# Fitting a nanobody to a DUF3783 protein

This site on a Lachnospiraceae DUF3783 domain-containing protein posed a mixed chemical problem. Acidic side chains and exposed backbone needed polar partners, while nearby nonpolar residues offered surface to bury. The complexes were modelled, and all binding outcomes were predicted from them rather than measured.

Target: MEQSKILLYNLKSAKGSKIEKLCKRLSIEVKHVVEEEYLNSIGNLAGTLEKKEDNQLNGRTEEAFQDEMFIMVNFTDSLLDQFLKEYRKTHIDSVSLRAIMTPNNQVWNSYELYHELCRERDAMKAFE

Starting nanobody: EVQLVESGGGLVQAGGSLRLSCVASGIPIASYSLAWYRQPPGNERDWVATISSSRIGYADSVKGRFTVSRDNAKNTLYLQMNSLEPEDTATYYCWDNYFLIWGQGTLVTVSS

The two are predicted to dock like this:
């Protein structure tokens, strides 16, 4: 079984600490992603893809986003269900930007995923 | 309440085609990321395809054979499956990333 991981962005807060405790109870490895890593692919941050040459990733940053975000890596169906149930049960405030890593998005960098999730969040607000 | 309801599954001969539908309610699919996953018998769910406002992606095993699309007026996601192989036998699920929910699934059986 591949190790389940969660990539946390801008979650060094009390909320982030609660998420880390939940992850520890469920044997989910936690990585806090720093802005210097935002140009690396999601798969590289998760340990599923090799790092590409740094020159190709450096120098093309936009200003680092400050929104909370997390990415679930190698969650089985049962782990995902358990994580979501425990998240609600422990009354941890929500994080609106969240995703499961897939073969499709694992080649994206954090900015690309962030902007996609923001489009989804904003579309849902307009729909309401 | 957000709901995803899949349909269009069935029994088909290898080489054949099927079109799956996923009717969404409570979410605006036009600007939203939805995905197809499949669960082969006795296995975990595998990612098949994603359609978002800006991108479409496919698993390598289905590229060139499957096409994901949407009809915004009907709030419906489609999966066109061509050149089906026995290895495509699975229950196919629609996935919503924002609410982290699955549909009920629709069974596709591909006979040799």

Numbering is sequential along each chain and follows no antibody scheme. Each variant was compared with the parent, the best design up to that point.

## 1. Positions 32 and 54

The binder's Y32, in CDR1, lay against target E120, and its S54, in CDR2, hydrogen-bonded to target E116. With Y to I at position 32 and S to T at position 54, the complex was predicted to form more readily, and this variant became the parent.

Binder I32 and I27 now reached target M124. T54 kept the hydrogen bond and added contact with target R119, although binder R55 lost its salt bridge to target E112. Extra packing probably helped, but neither mutation was tested alone.

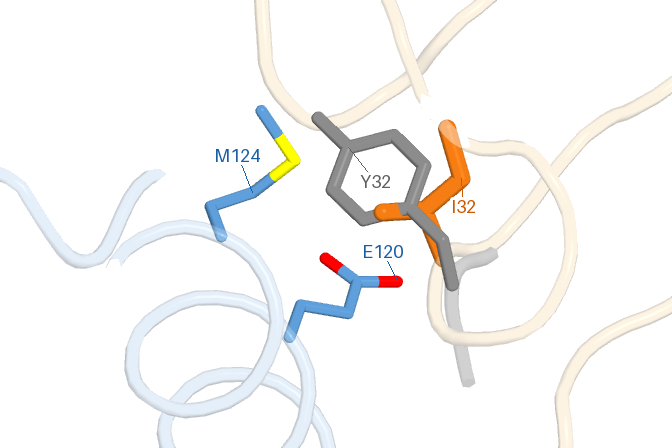
Y to I at position 32, with the old side chain gray, the new one orange, and target E120 and M124 blue. In every panel, a dashed line is a polar contact in that particular model; a bond that most other predictions lack is treated as absent in the text.

## 2. Positions 97 and 98

In CDR3, binder N97 hydrogen-bonded to the backbone of target R98 and touched target A99. Binder Y98 bonded through its backbone to target R98 and covered target E120, R121 and M124. The predicted effect of N to L at position 97 and Y to I at position 98 was much weaker binding.

No reliable pose emerged, and the parent stayed. Losing both an amide and an aromatic ring plausibly loosened the loop's hold.

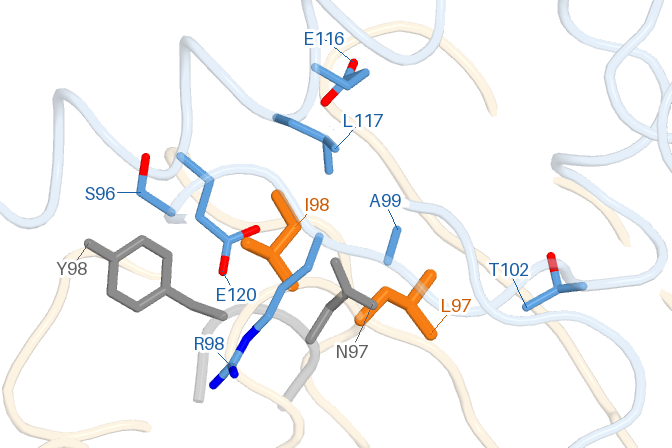
N to L at position 97 and Y to I at position 98, near target R98, A99 and E120.

## 3. Positions 28 and 98

Binder P28 rested on target M124 and F127, sharing M124 with binder Y98. With P to Y at position 28 and Y to N at position 98, predicted binding suffered.

The variant could not be placed with confidence and was dropped. The loss of proline's rigidity or of the ring at position 98 may have contributed.

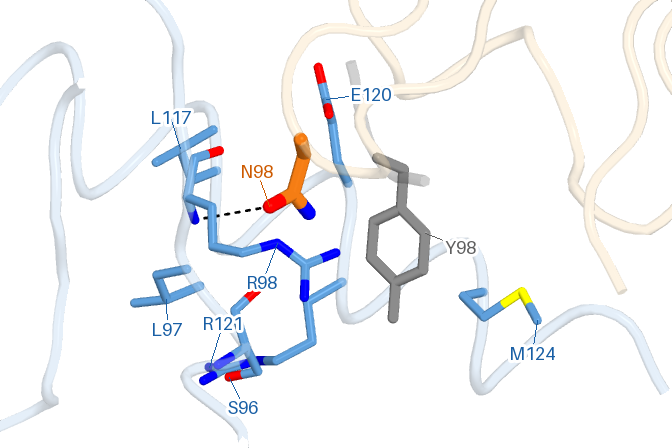
Y to N at position 98, near target E120, R121 and M124.

## 4. Position 28

P to V at position 28 changed only the proline that met target M124 and F127. Against the parent, this was predicted to make a poorer binder, and it was not kept.

Its pose was uncertain. Valine is also small and nonpolar, so proline's shape or backbone constraint probably mattered.

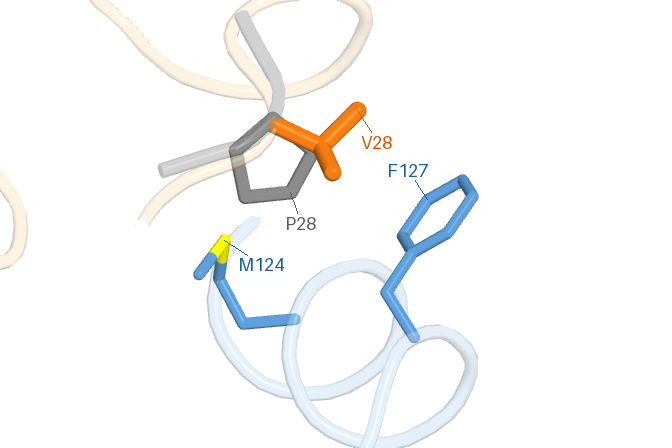
P to V at position 28, with target M124 and F127.

## 5. Positions 26 and 98

Binder G26 grazed target F127, while binder Y98 spanned target E120, R121 and M124. G to L at position 26 and Y to T at position 98, when placed in the parent, shifted predicted binding very unfavorably.

This variant had no dependable pose and was discarded. Threonine may have been too short to replace the ring, and leucine may have restricted a turn that glycine allowed.

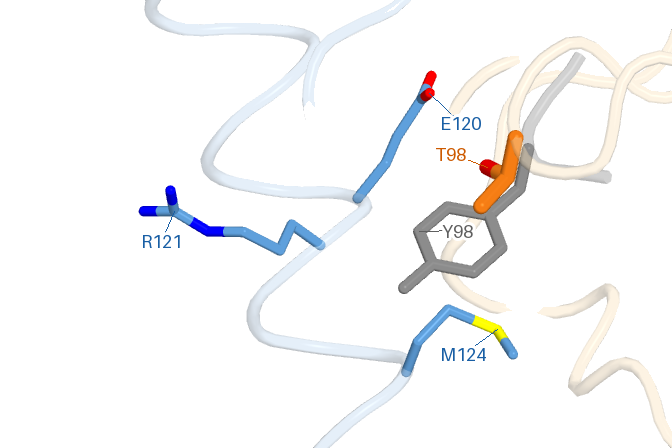
Y to T at position 98, with target E120, R121 and M124.

## 6. Position 52

Binder S52 hydrogen-bonded to target E116. After S to T at position 52, the complex was expected to form about as readily, so the parent stayed.

Threonine kept the bond and added packing against the same glutamate, while binder I27 lost contact with target M124. These small changes may have cancelled.

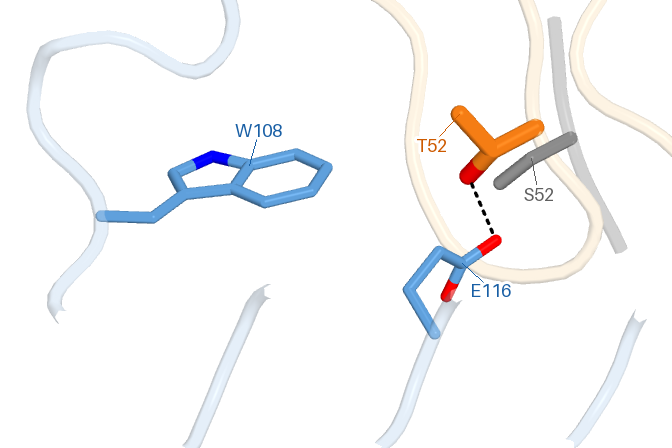
S to T at position 52, with target W108 and E116.

## 7. Positions 32 and 97

Binder I32 touched target E120 and M124, and binder N97 engaged target R98 and A99. The computed effect of I to Y at position 32 and N to Y at position 97 was far weaker binding.

No trustworthy pose resulted, and neither mutation was kept. The starting design had accommodated Y32, which made crowding at position 97 the likelier cause.

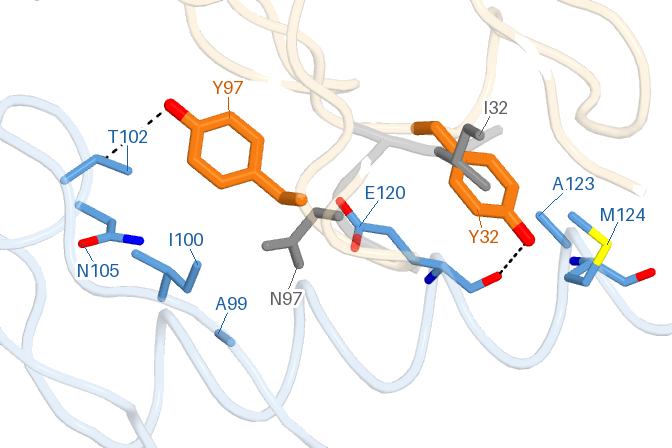
I to Y at position 32 and N to Y at position 97, near target A99, I100, E120 and M124.

## 8. Positions 97 and 100

Binder N97 bonded to the target's backbone, and binder L100 nestled against target M72, L84 and R98. With N to K at position 97 and L to N at position 100, modelled binding suffered greatly.

The pose was unresolved, and the parent stood. Burying a charge and putting an amide on a greasy patch could both have been costly.

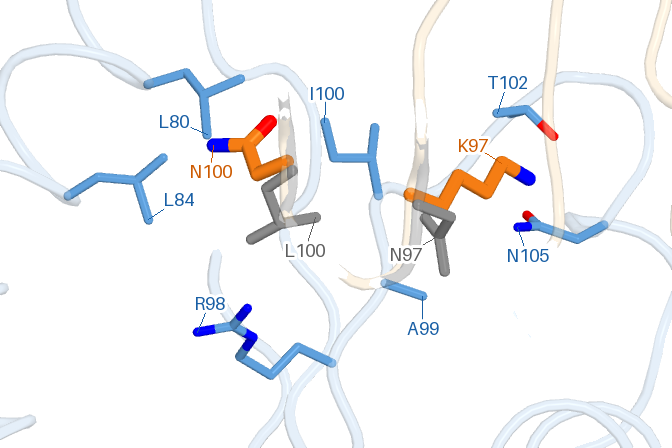
N to K at position 97 and L to N at position 100, laid onto the parent's pose near target L80, L84, R98 and A99.

## 9. Positions 32 and 33

Binder I32 contacted target E120 and M124, and the backbone of binder S33 bonded to that glutamate. Against the parent, I to M at position 32 and S to R at position 33 were predicted to leave binding essentially unchanged. Neither was retained.

M32 and P28 reached target A123, R33 formed a salt bridge with target E120, and R55 regained its own with target E112. Binder T54 lost contact with target R119. The cost of ordering long side chains may have offset the gains.

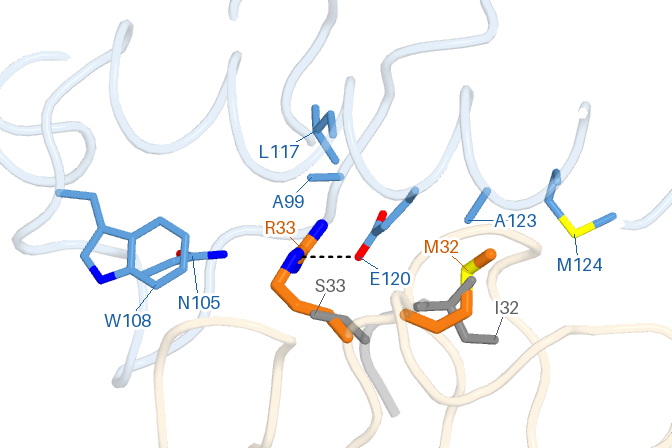
I to M at position 32 and S to R at position 33, near target E120, A123 and M124.

## 10. Position 31

Binder S31 sat against target A123. S to N at position 31, when placed in the parent, shifted predicted binding favorably and was carried forward.

N31 only brushed target R119, E120 and A123, so the contacts did not explain the gain.

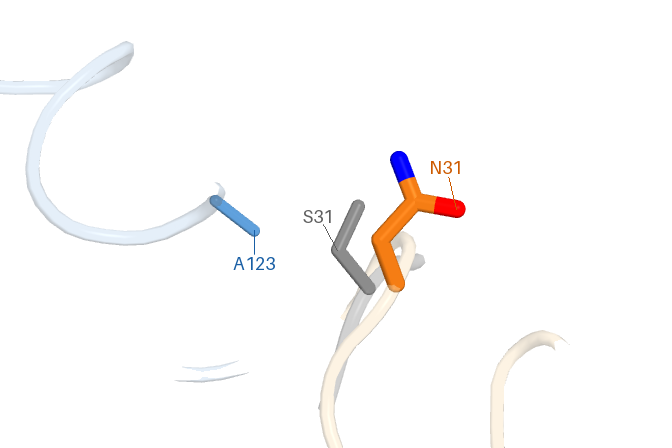
S to N at position 31, with target A123.

## 11. Positions 29 and 53

Binder I29 had no consistent target contact, and binder S53 skimmed target R119. With I to V at position 29 and S to A at position 53, the complex was predicted to form more readily, giving a new parent.

A53 settled against target R119, and binder T54 gained a backbone hydrogen bond to target E116. CDR2 probably seated more closely, although V29, still without steady contact, could have helped indirectly.

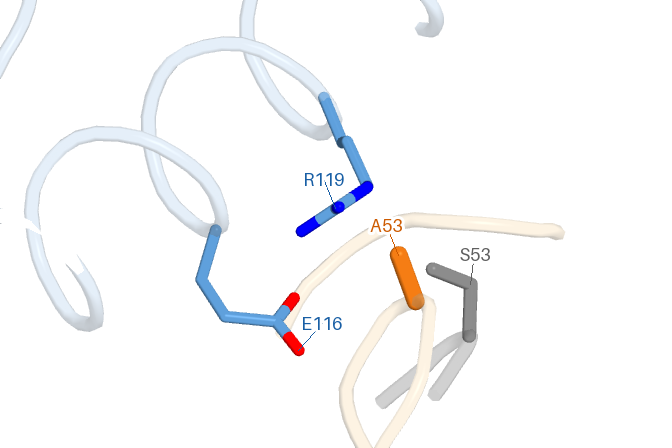
S to A at position 53, with target E116 and R119.

## 12. Positions 97 and 98

Binder N97 and Y98 now both hydrogen-bonded to target R98 and E120, alongside their earlier packing. The predicted effect of N to E at position 97 and Y to S at position 98 was much weaker binding, and the parent remained.

E97 merely grazed target T102, and S98 held no steady contact. Binder S33 gained a bond to target E120, but binder R45 lost its salt bridge to target D77. Disengagement of this part of CDR3 likely explained the decline.

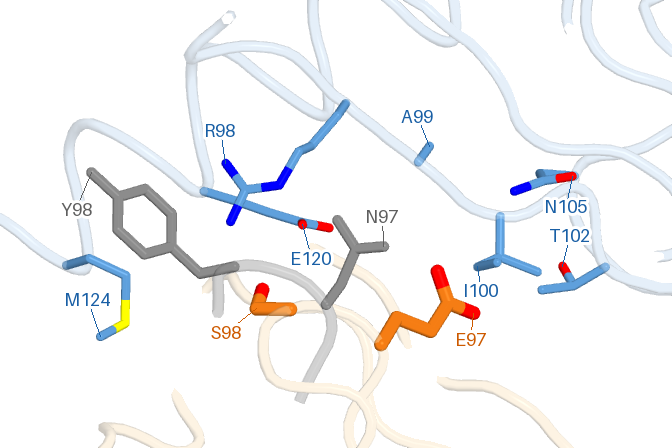
N to E at position 97 and Y to S at position 98, near target R98, T102, E120 and M124.

## 13. Positions 27 and 31

Binder I27 leaned on target M124, and binder N31 lightly touched target R119, E120 and A123. With I to W at position 27 and N to R at position 31, predicted binding suffered badly, and both were dropped.

W27 still met target M124, R31 met target A123, and contacts appeared with target D77 and L80. However, binder P28 left target M124, A53 left target R119, and T54 lost its backbone bond to target E116. The added bulk may have displaced both loops.

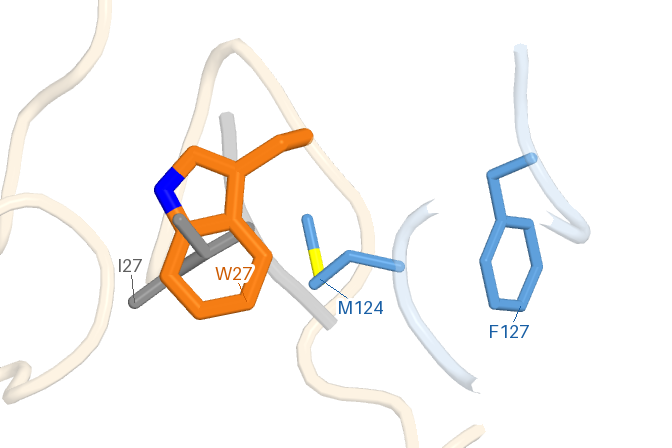
I to W at position 27, with target M124 and F127.

## 14. Position 100

Binder L100 contacted target M72, L84 and R98. Against the parent, L to W at position 100 was predicted to make a far better binder, and it was adopted.

Tryptophan kept those partners and added target L80 and I100. Elsewhere, binder N31, S33 and T50 gained contacts, while I27, R45 and W95 lost some packing. The broad indole probably filled the nonpolar patch more completely than leucine.

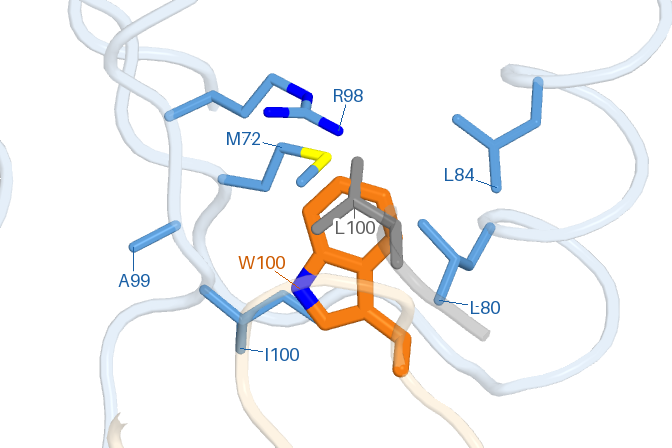
L to W at position 100, near target M72, L80, L84, R98 and I100.

## 15. Positions 31 and 57

Binder N31 now rested on target A123, and binder G57 just reached target N104. N to E at position 31 and G to T at position 57, when placed in the parent, shifted computed binding unfavorably and were not kept.

E31 retained its contact, and T57 hydrogen-bonded to target N104. However, binder A53 and T54 lost their backbone bonds to target E116, and A53 left target R119. These losses likely outweighed the new bond.

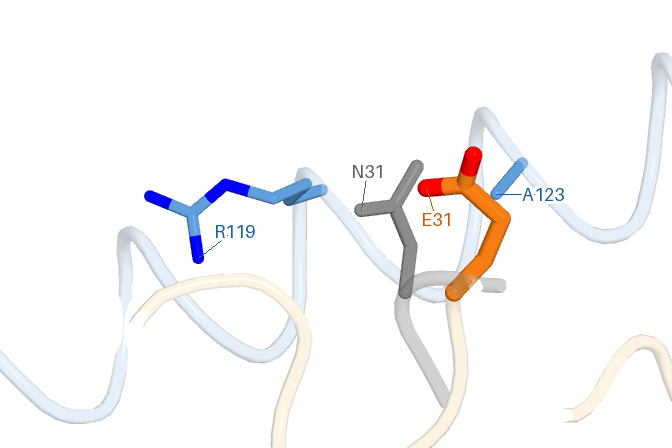
N to E at position 31, with target R119 and A123.

## 16. Positions 27 and 33

Binder I27 grazed target M124 and F127, and the backbone of binder S33 bonded to target E120. With I to V at position 27 and S to R at position 33, the complex was predicted to form less readily, so the parent stayed.

V27 remained peripheral. R33 kept the backbone bond, formed a salt bridge with target E120 and touched target W108. Yet A53 and T54 again lost their backbone bonds to target E116, and A53 its contact with target R119, suggesting that CDR2 had been unseated.

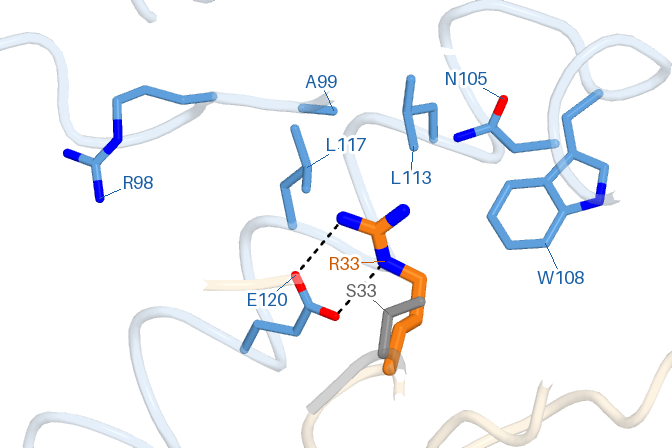
S to R at position 33, near target W108 and E120.

## The resulting design

Variant 14 was the best overall, predicted to bind far better than the start. It carried the new residues V29, N31, I32, A53, T54 and W100, and its interface was modelled with confidence.

Final nanobody: EVQLVESGGGLVQAGGSLRLSCVASGIPVANISLAWYRQPPGNERDWVATISATRIGYADSVKGRFTVSRDNAKNTLYLQMNSLEPEDTATYYCWDNYFWIWGQGTLVTVSS

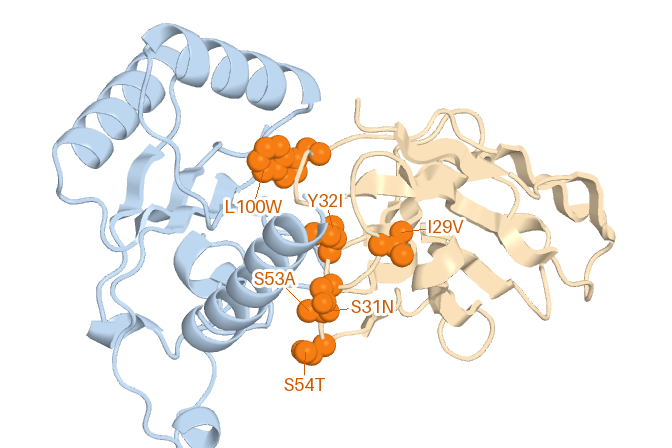
The final complex, with the target pale blue, the binder pale orange and side chains that differ from the start as orange spheres.

## What the predictions favored

The clearest preference was for a large aromatic residue at binder position 100, over target M72, L80, L84 and I100. Beside it, the predictions favored the amide of N97, which in the final model bonded to the backbone of target I100, and the ring of Y98 against target E120 and M124. Every variant replacing either fared worse, although none changed one alone.

In CDR1, they favored proline at 28 and a nonpolar residue at 32 around target M124, with asparagine at 31. In CDR2, they favored small residues against target E116 and R119: hydroxyls at 52 and 54, and alanine at 53. Binder R45 and R55 supplied salt bridges to target D77 and E112 but were never varied.

The models argued against jointly enlarging positions 27 and 31, and against buying a new salt bridge or hydrogen bond at the expense of CDR2's backbone bonds to target E116.